The target was StfF, a putative minor fimbrial subunit from Serratia.

Target sequence: MTFRGTLIEPPACSINNGEDIDVDFGERVGIKKVNGVNYLQPVSYRITCEPSASKWNMTLAVIGTQAAYDKAAVRTDVTDLGIRLIQNGKPFELNLPIPVNPASPPKLEAVPVQRPGATLEEGKFVATATLQAVYQ

Starting binder sequence: QPPRPPEALLVFEALSLAREGGRPSPESVERWRAWRREARAYFRARFPGLSPEERLAALAAFRRALQ

Predicted starting complex, target first:
Amino acid sequence: MTFRGTLIEPPACSINNGEDIDVDFGERVGIKKVNGVNYLQPVSYRITCEPSASKWNMTLAVIGTQAAYDKAAVRTDVTDLGIRLIQNGKPFELNLPIPVNPASPPKLEAVPVQRPGATLEEGKFVATATLQAVYQ
Amino acid sequence: QPPRPPEALLVFEALSLAREGGRPSPESVERWRAWRREARAYFRARFPGLSPEERLAALAAFRRALQ
Repeated sequence: MTFRGTLIEPPACSINNGEDIDVDFGERVGIKKVNGVNYLQPVSYRITCEPSASKWNMTLAVIGTQAAYDKAAVRTDVTDLGIRLIQNGKPFELNLPIPVNPASPPKLEAVPVQRPGATLEEGKFVATATLQAVYQ
Repeated sequence: QPPRPPEALLVFEALSLAREGGRPSPESVERWRAWRREARAYFRARFPGLSPEERLAALAAFRRALQ
């Protein structure tokens, strides 16, 4: 007697329908006002999954290069400037998955932060990270 | 073989880090918007095969090349 185990496949899901999630802090971010509070922006995204009868646990993670002074901050191309991620009002530590319900995903927000004692230069900044969902 | 995890690229950006009282000129804003369009096209073409760390490095290198 042999049972061939067919792995139950997780449902097909997408984040934001495969589109980039763009968070624009605008054209007037004041260097002296970057303090982890000012310029907070929502991170608008959607998780869409095909229907499934199977029960699966999902985790969500922000994958990226962590700023040395803030475990929840993604490094930007400006050395002492980072972008802190927030999930449901709490720090979203990079590279550390959290459990989520795809039907009720966490509220994500982003806010610029800087290394204590930094001297930021005028200019523009950009950062990138990956929002990744994984079934368990 | 299991499917790849669903992913989305997060892009965080601003056109100006400015000293108190400064406002970027319209010309600077337009140059930044043009750069942003080019950067996004470049990274969208390249990033699917890169790790997050490689993506950040590529972005930093791309920005330095435009300086």

Every structure and outcome here was a computed prediction, with nothing measured in an assay.

The first trial, p.Val11Ala in the binder's strand, was predicted to be deleterious. Val11 had made backbone hydrogen bonds with the target's Ile21 and Val23. The variant could not be placed reliably, so its contacts were unknown, but alanine favors strands less than valine does and may have loosened the pairing. The starting design remained the parent sequence, the running best on which each edit was made.

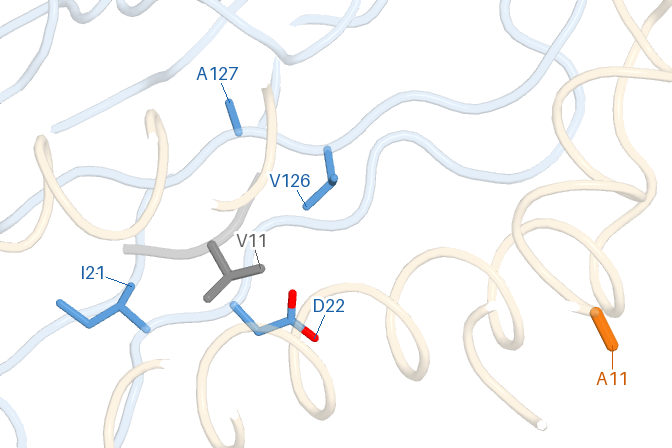
The p.Val11Ala edit laid onto the parent's pose, with the old side chain gray, the new one orange, and target Ile21, Asp22, Val126 and Ala127 blue. In every panel, a dashed line is a polar contact in that particular model; the text goes by what most predictions agree on, which may be fewer bonds.

In the loop after the strand, p.Leu17Asn was predicted to be neutral and was not kept. Leucine had rested against the target's Val29, Ile31, Leu81, Glu122 and Phe125. Asparagine instead made backbone hydrogen bonds with Val29 and Ile31, while binder Ser16 and Ala18 found new contacts. That rearrangement may have offset the lost hydrophobic packing.

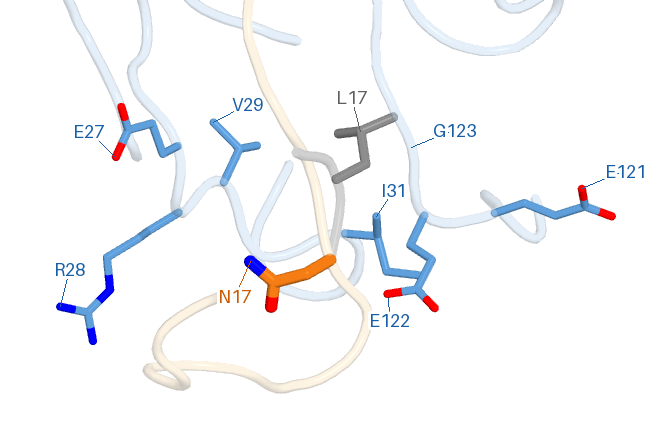
The p.Leu17Asn edit beside target Val29, Ile31, Glu122 and Gly123.

Next, p.Arg44Glu, in the binder's first helix, ranked worse and was dropped. Arginine had formed a salt bridge with the target's Asp20. No dependable pose emerged for the variant, though the charge reversal plausibly turned attraction into repulsion.

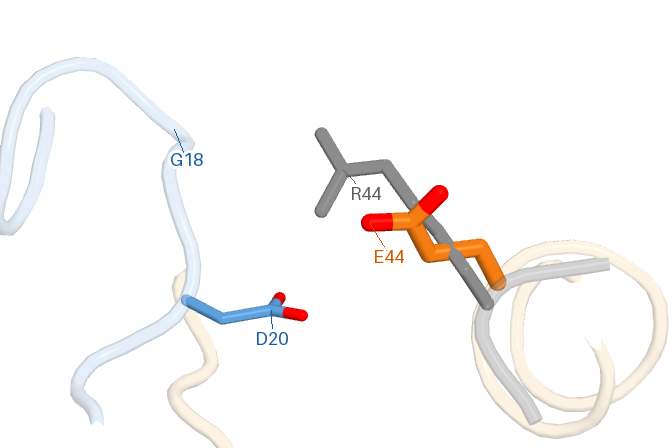
The p.Arg44Glu edit laid onto the parent's pose, near target Gly18 and Asp20.

The loop edit p.Ala18Glu ranked about level with the parent sequence, which stayed unchanged. Ala18 had bonded to the target's Val29 and Ile31 through its backbone. Glutamate could in principle do the same, but the variant's placement was too uncertain to tell.

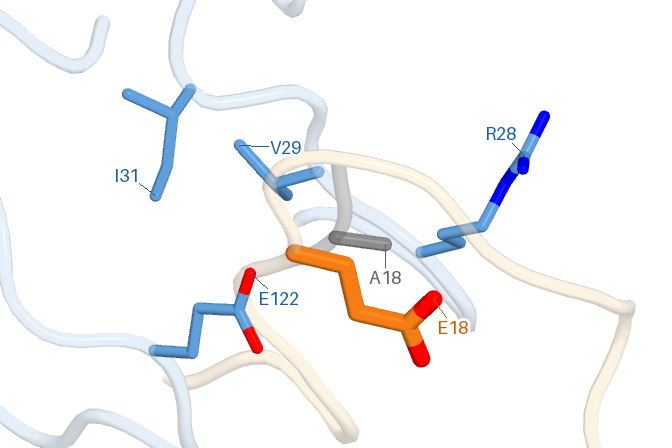
The p.Ala18Glu edit with target Arg28, Val29, Ile31 and Glu122.

At the start of that loop, p.Leu15Pro was predicted to be beneficial and was carried forward. Proline, which has no amide hydrogen, gave up leucine's backbone hydrogen bond with target Gly26 but still lay against Glu27. Binder Leu17 and Arg19 both gained contact with target Leu120. The rigid ring may have steered the loop into a suitable shape as it left the strand.

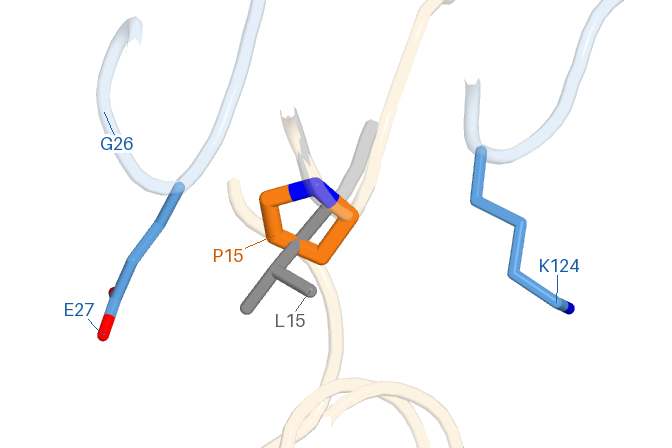
The p.Leu15Pro edit near target Gly26, Glu27 and Lys124.

Back in the strand, p.Glu13Leu ranked worse than this new parent sequence. Leucine preserved the backbone bonds to target Val23 and Phe25, removed a like charge near Asp22 and added packing against Val126. Those local changes did not explain the result. The cost may have arisen elsewhere, since binder Leu10 and Leu17 lost contact with target Val62 and Val78, respectively. Glutamate stayed.

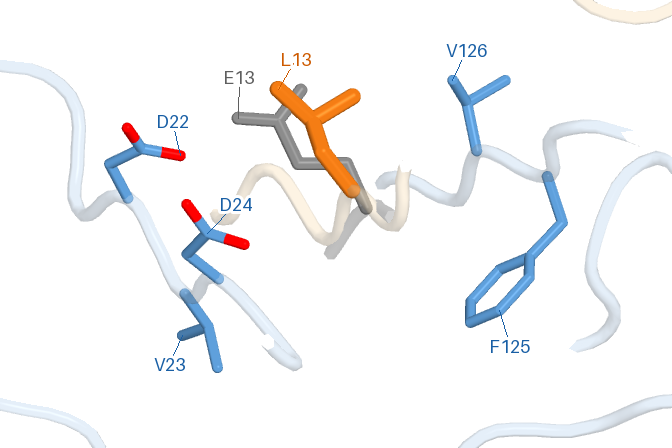
The p.Glu13Leu edit among target Asp22, Val23, Asp24 and Val126.

One position along, p.Ala14Gln was predicted to be deleterious and was discarded. Alanine had tucked against the target's Phe125 while pairing with its backbone. The variant gave no trustworthy pose, so it was only an inference that a long, polar side chain fitted poorly where a methyl group had sat.

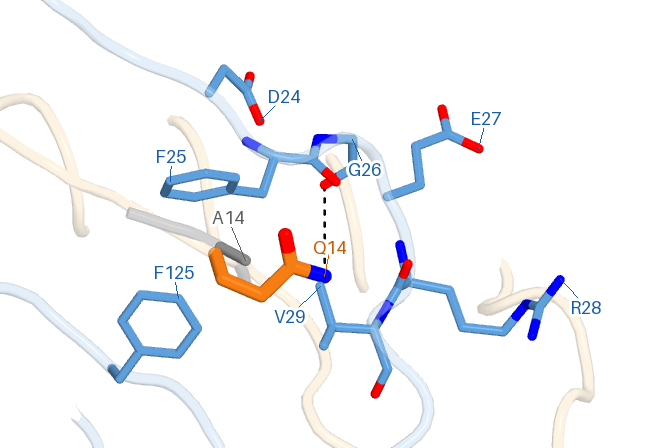
The p.Ala14Gln edit with target Phe25, Val29 and Phe125.

In the binder's second helix, p.Arg63Tyr came out neutral in the prediction and was not adopted. Arginine had touched the target's Asp77 and Lys124, forming a salt bridge with the former and a hydrogen bond to the latter's backbone. Tyrosine exchanged these for packing against target Val126, apparently an even trade.

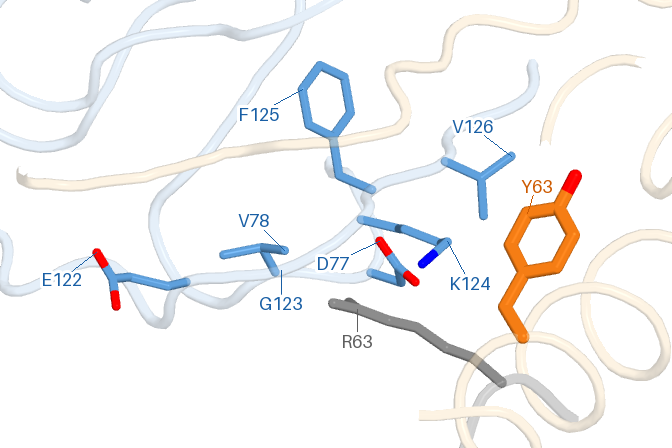
The p.Arg63Tyr edit near target Asp77, Lys124 and Val126.

At the same position, p.Arg63Trp also ranked about the same, leaving arginine in place. Tryptophan lay against target Lys124 without arginine's polar bonds. Binder Arg33 and Arg40 gained salt bridges with target Asp24 and Asp20, respectively, which may have compensated. Both aromatic variants suggested that the bridge to target Asp77 was replaceable.

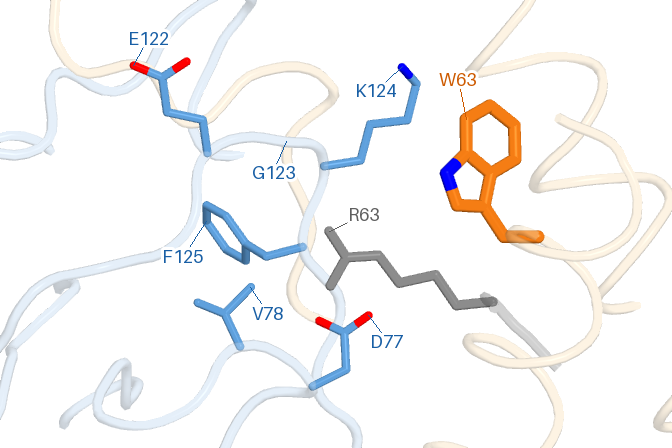
The p.Arg63Trp edit near target Asp77, Lys124 and Phe125.

A turn earlier in that helix, p.Ala60Val ranked far better and entered the parent sequence. Alanine had only grazed the target's Asp77, whereas valine packed against it. The larger, branched side chain probably filled a gap between the helix and this target loop. Contacts also shifted farther away, with binder Pro15 reaching target Gly26 and binder Ser16 losing its backbone bond to target Val29.

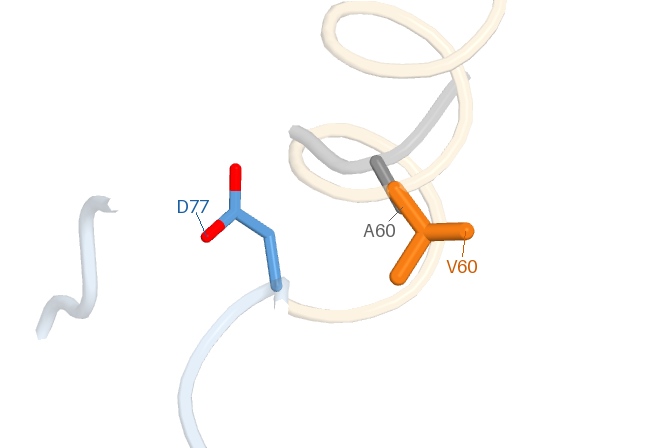
The p.Ala60Val edit beside target Asp77.

The first-helix edit p.Phe43Arg was predicted to be neutral and was set aside. Phenylalanine had made no consistent target contact, and arginine formed salt bridges with the target's Asp20 and Asp22. However, binder Arg44 lost its own bridge to Asp20, so the neighboring arginines may simply have competed for the same acidic patch.

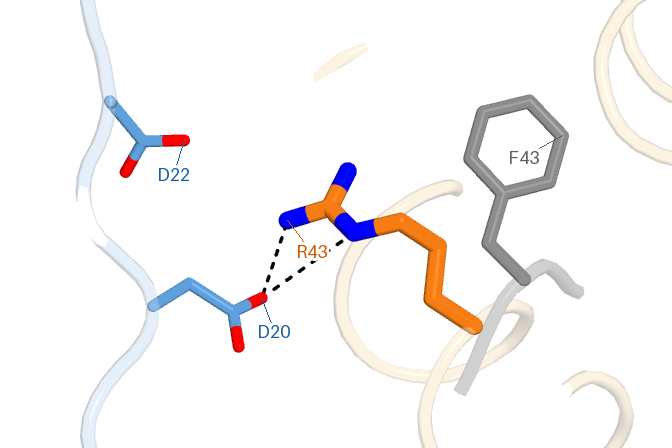
The p.Phe43Arg edit with target Asp20 and Asp22.

With p.Glu20Asp in the binder's loop, the design ranked better and became the parent sequence. Both acidic residues formed a salt bridge with the target's Lys32, so the contacts did not explain the gain. One possibility was that aspartate, shorter by a methylene group, had less flexibility to give up on forming the bridge.

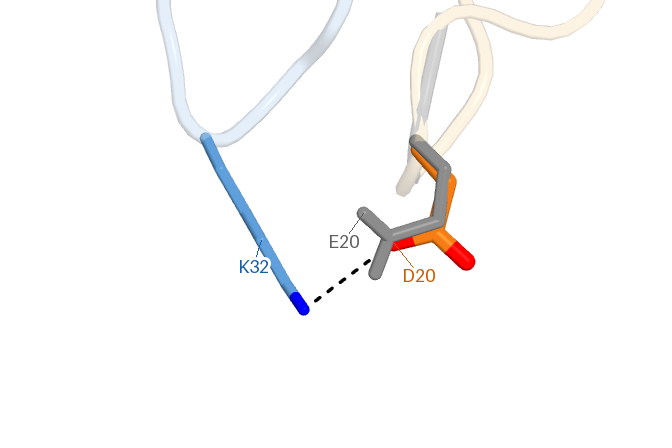
The p.Glu20Asp edit beside target Lys32.

Nearby, p.Ala18Gly was predicted to be deleterious, and alanine was retained. The backbone hydrogen bonds with target Val29 and Ile31 survived, and binder Ser16 even gained contact with target Glu27. With no lost contact to blame, a plausible cause was glycine's freedom of movement, which makes a loop costlier to hold in one shape.

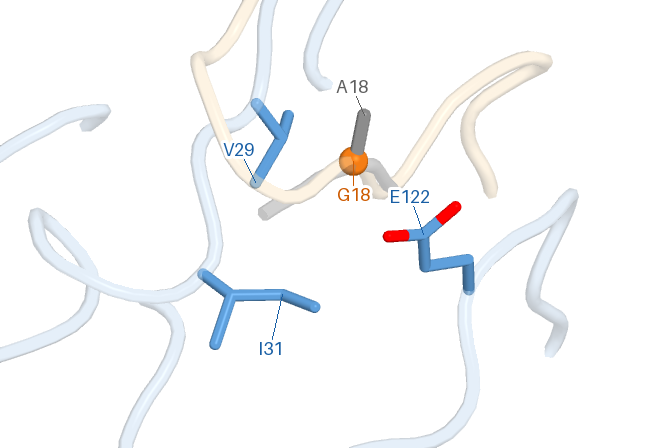
The p.Ala18Gly edit with target Val29, Ile31 and Glu122.

Farther along the loop, p.Arg23Gly ranked worse and was rejected. Arginine had formed a salt bridge with target Glu27 and leaned on Arg28 despite their like charges. Glycine scarcely reached Glu27, and binder Arg63 also lost its bridge to target Asp77. Missing contacts and a looser loop could both have contributed.

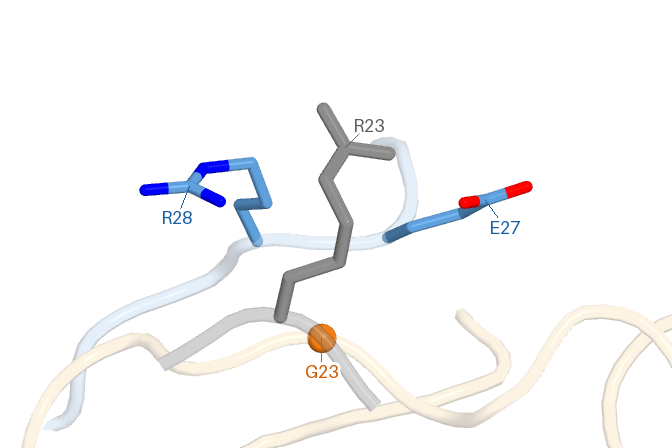
The p.Arg23Gly edit near target Glu27 and Arg28.

The paired loop edits p.Pro15Leu/p.Arg19Ala ranked far worse, and neither was kept. Leucine regained the backbone hydrogen bond with target Gly26 in place of proline's packing there, while alanine preserved arginine's backbone bond to target Glu122. Binder Phe12 and Leu17 lost contact with target Val74 and Leu120, respectively. The earlier trial at position 15 suggested that removing proline contributed, but this trial could not divide the cost between the edits.

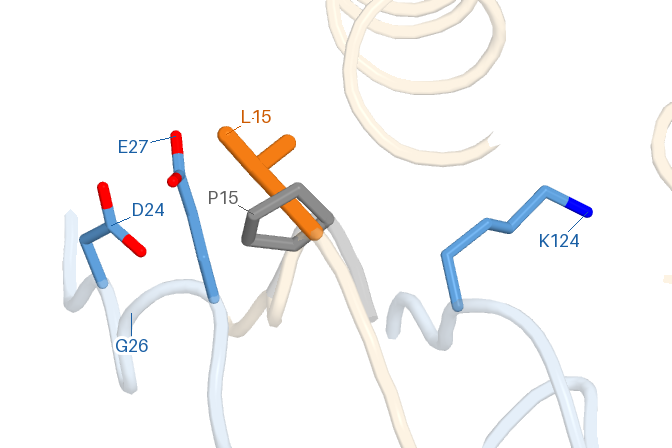
The p.Pro15Leu edit with target Asp24, Gly26, Glu27 and Lys124.

In the same loop, p.Leu17Tyr was predicted to be strongly deleterious, so leucine stayed. It had nestled among the target's Val29, Ile31, Leu120 and Phe125. Tyrosine, like asparagine before it, lost the packing and made backbone bonds with Val29 and Ile31. This time, though, binder Ala18 lost its own bonds to those residues. The bulky ring may have forced a more disruptive rearrangement, although the parent sequence also differed between the two trials.

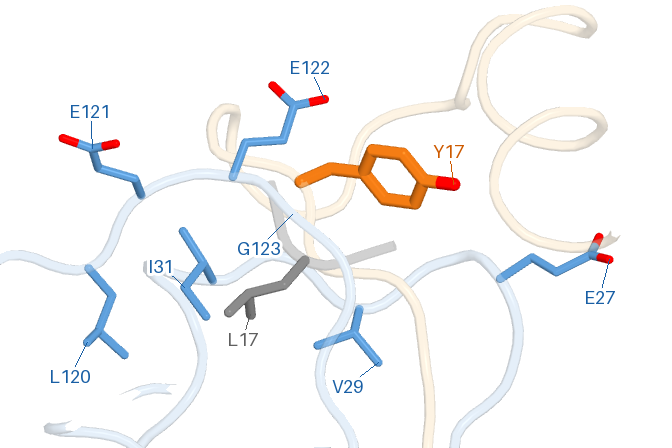
The p.Leu17Tyr edit among target Val29, Ile31, Leu120 and Gly123.

In the first helix, p.Arg36Tyr ranked worse and went no further. Arginine had by then only brushed target Asp22. Tyrosine settled against target Val126, but binder Trp35 lost its contacts with both Val126 and Lys124 of the target. The new ring seemed to have displaced a useful neighbor.

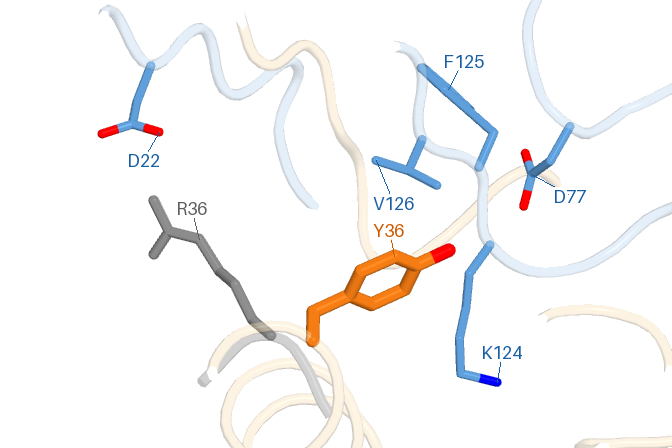
The p.Arg36Tyr edit near target Asp22, Lys124 and Val126.

Together, p.Arg19Pro/p.Leu66His, in the loop and second helix, were predicted to be beneficial, and both were carried forward. Where arginine had made a backbone hydrogen bond to target Glu122, proline packed against that residue and bonded with the backbone of target Ile31 and Lys32. Binder position 66 made only glancing contact with target Lys124 before and after, and binder Phe43 gained packing against target Val126. A stiffer, better-seated loop was a plausible explanation, but neither edit was tested alone.

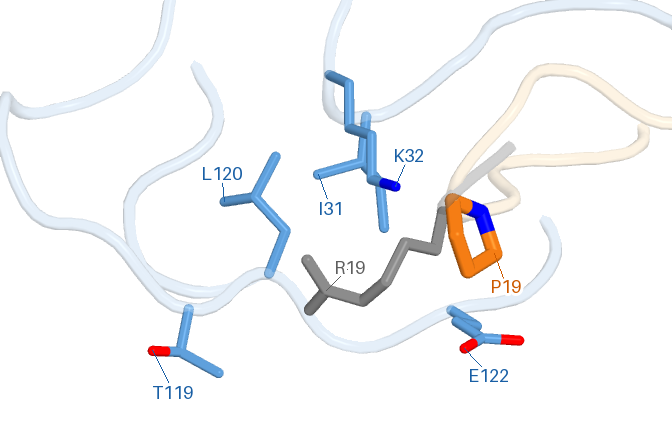
The p.Arg19Pro edit with target Ile31, Lys32, Leu120 and Glu122.

The strand edit p.Ala14Gly ranked far worse and left the parent sequence unchanged. Glycine kept the backbone bond with target Phe125 but lost the packing against it, and binder Phe12, Leu17 and Pro19 each lost a contact too. Taken with the glutamine trial, this suggested a snug site that needed a small side chain, with glycine's flexibility perhaps adding to the penalty.

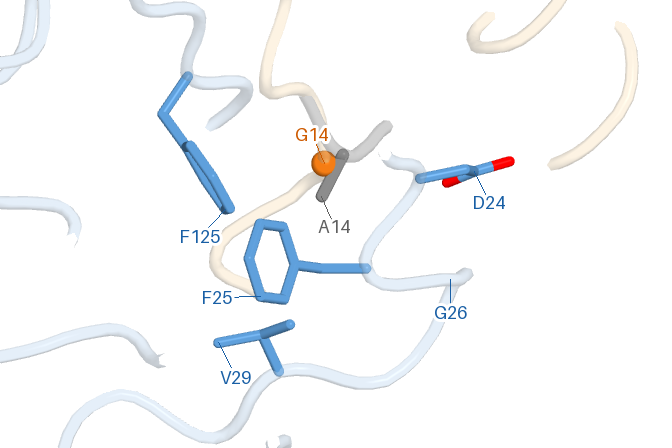
The p.Ala14Gly edit beside target Phe25, Val29 and Phe125.

The best design overall carried p.Leu15Pro/p.Arg19Pro/p.Glu20Asp/p.Ala60Val/p.Leu66His. It ranked far better than the start, and its interface was predicted with confidence.

Final binder sequence: QPPRPPEALLVFEAPSLAPDGGRPSPESVERWRAWRREARAYFRARFPGLSPEERLAALVAFRRAHQ

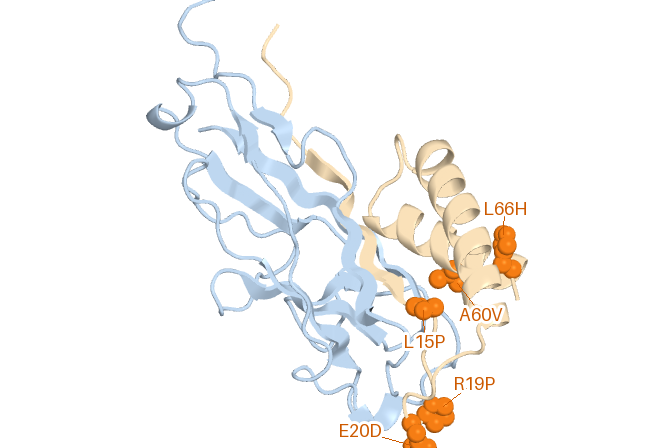
The whole final complex, with the target pale blue, the binder pale orange and the side chains that differ from the start as orange spheres.

The predictions favored a binder whose strand, from Glu7 to Ala14, paired with target strands on both sides, along Ile21 to Phe25 and Phe125 to Leu131. Binder Leu10 and Phe12 reached into the target's hydrophobic residues, although neither was varied. Within the binder's strand, valine was preferred to alanine at position 11, glutamate to leucine at 13, and alanine to both a larger and a smaller residue at 14.

In the binder's following loop, the predictions favored restraint and close fit: proline at 15, leucine at 17 against the target's hydrophobic patch, aspartate at 20 facing target Lys32, and arginine at 23 facing target Glu27. Asparagine was tolerated at 17, and proline at 19 was supported only in company with histidine at 66. On the binder's helices, they favored valine at 60 against target Asp77 and arginine over glutamate at 44, while position 63 accepted arginine, tyrosine or tryptophan.

The choices to avoid, by the same predictions, were glycine at binder positions 14, 18 or 23, tyrosine at 17 or 36, and leucine at 15 combined with alanine at 19. An added salt bridge or hydrophobic contact was no guarantee of better predicted binding, especially when a neighboring residue lost its own contact in exchange.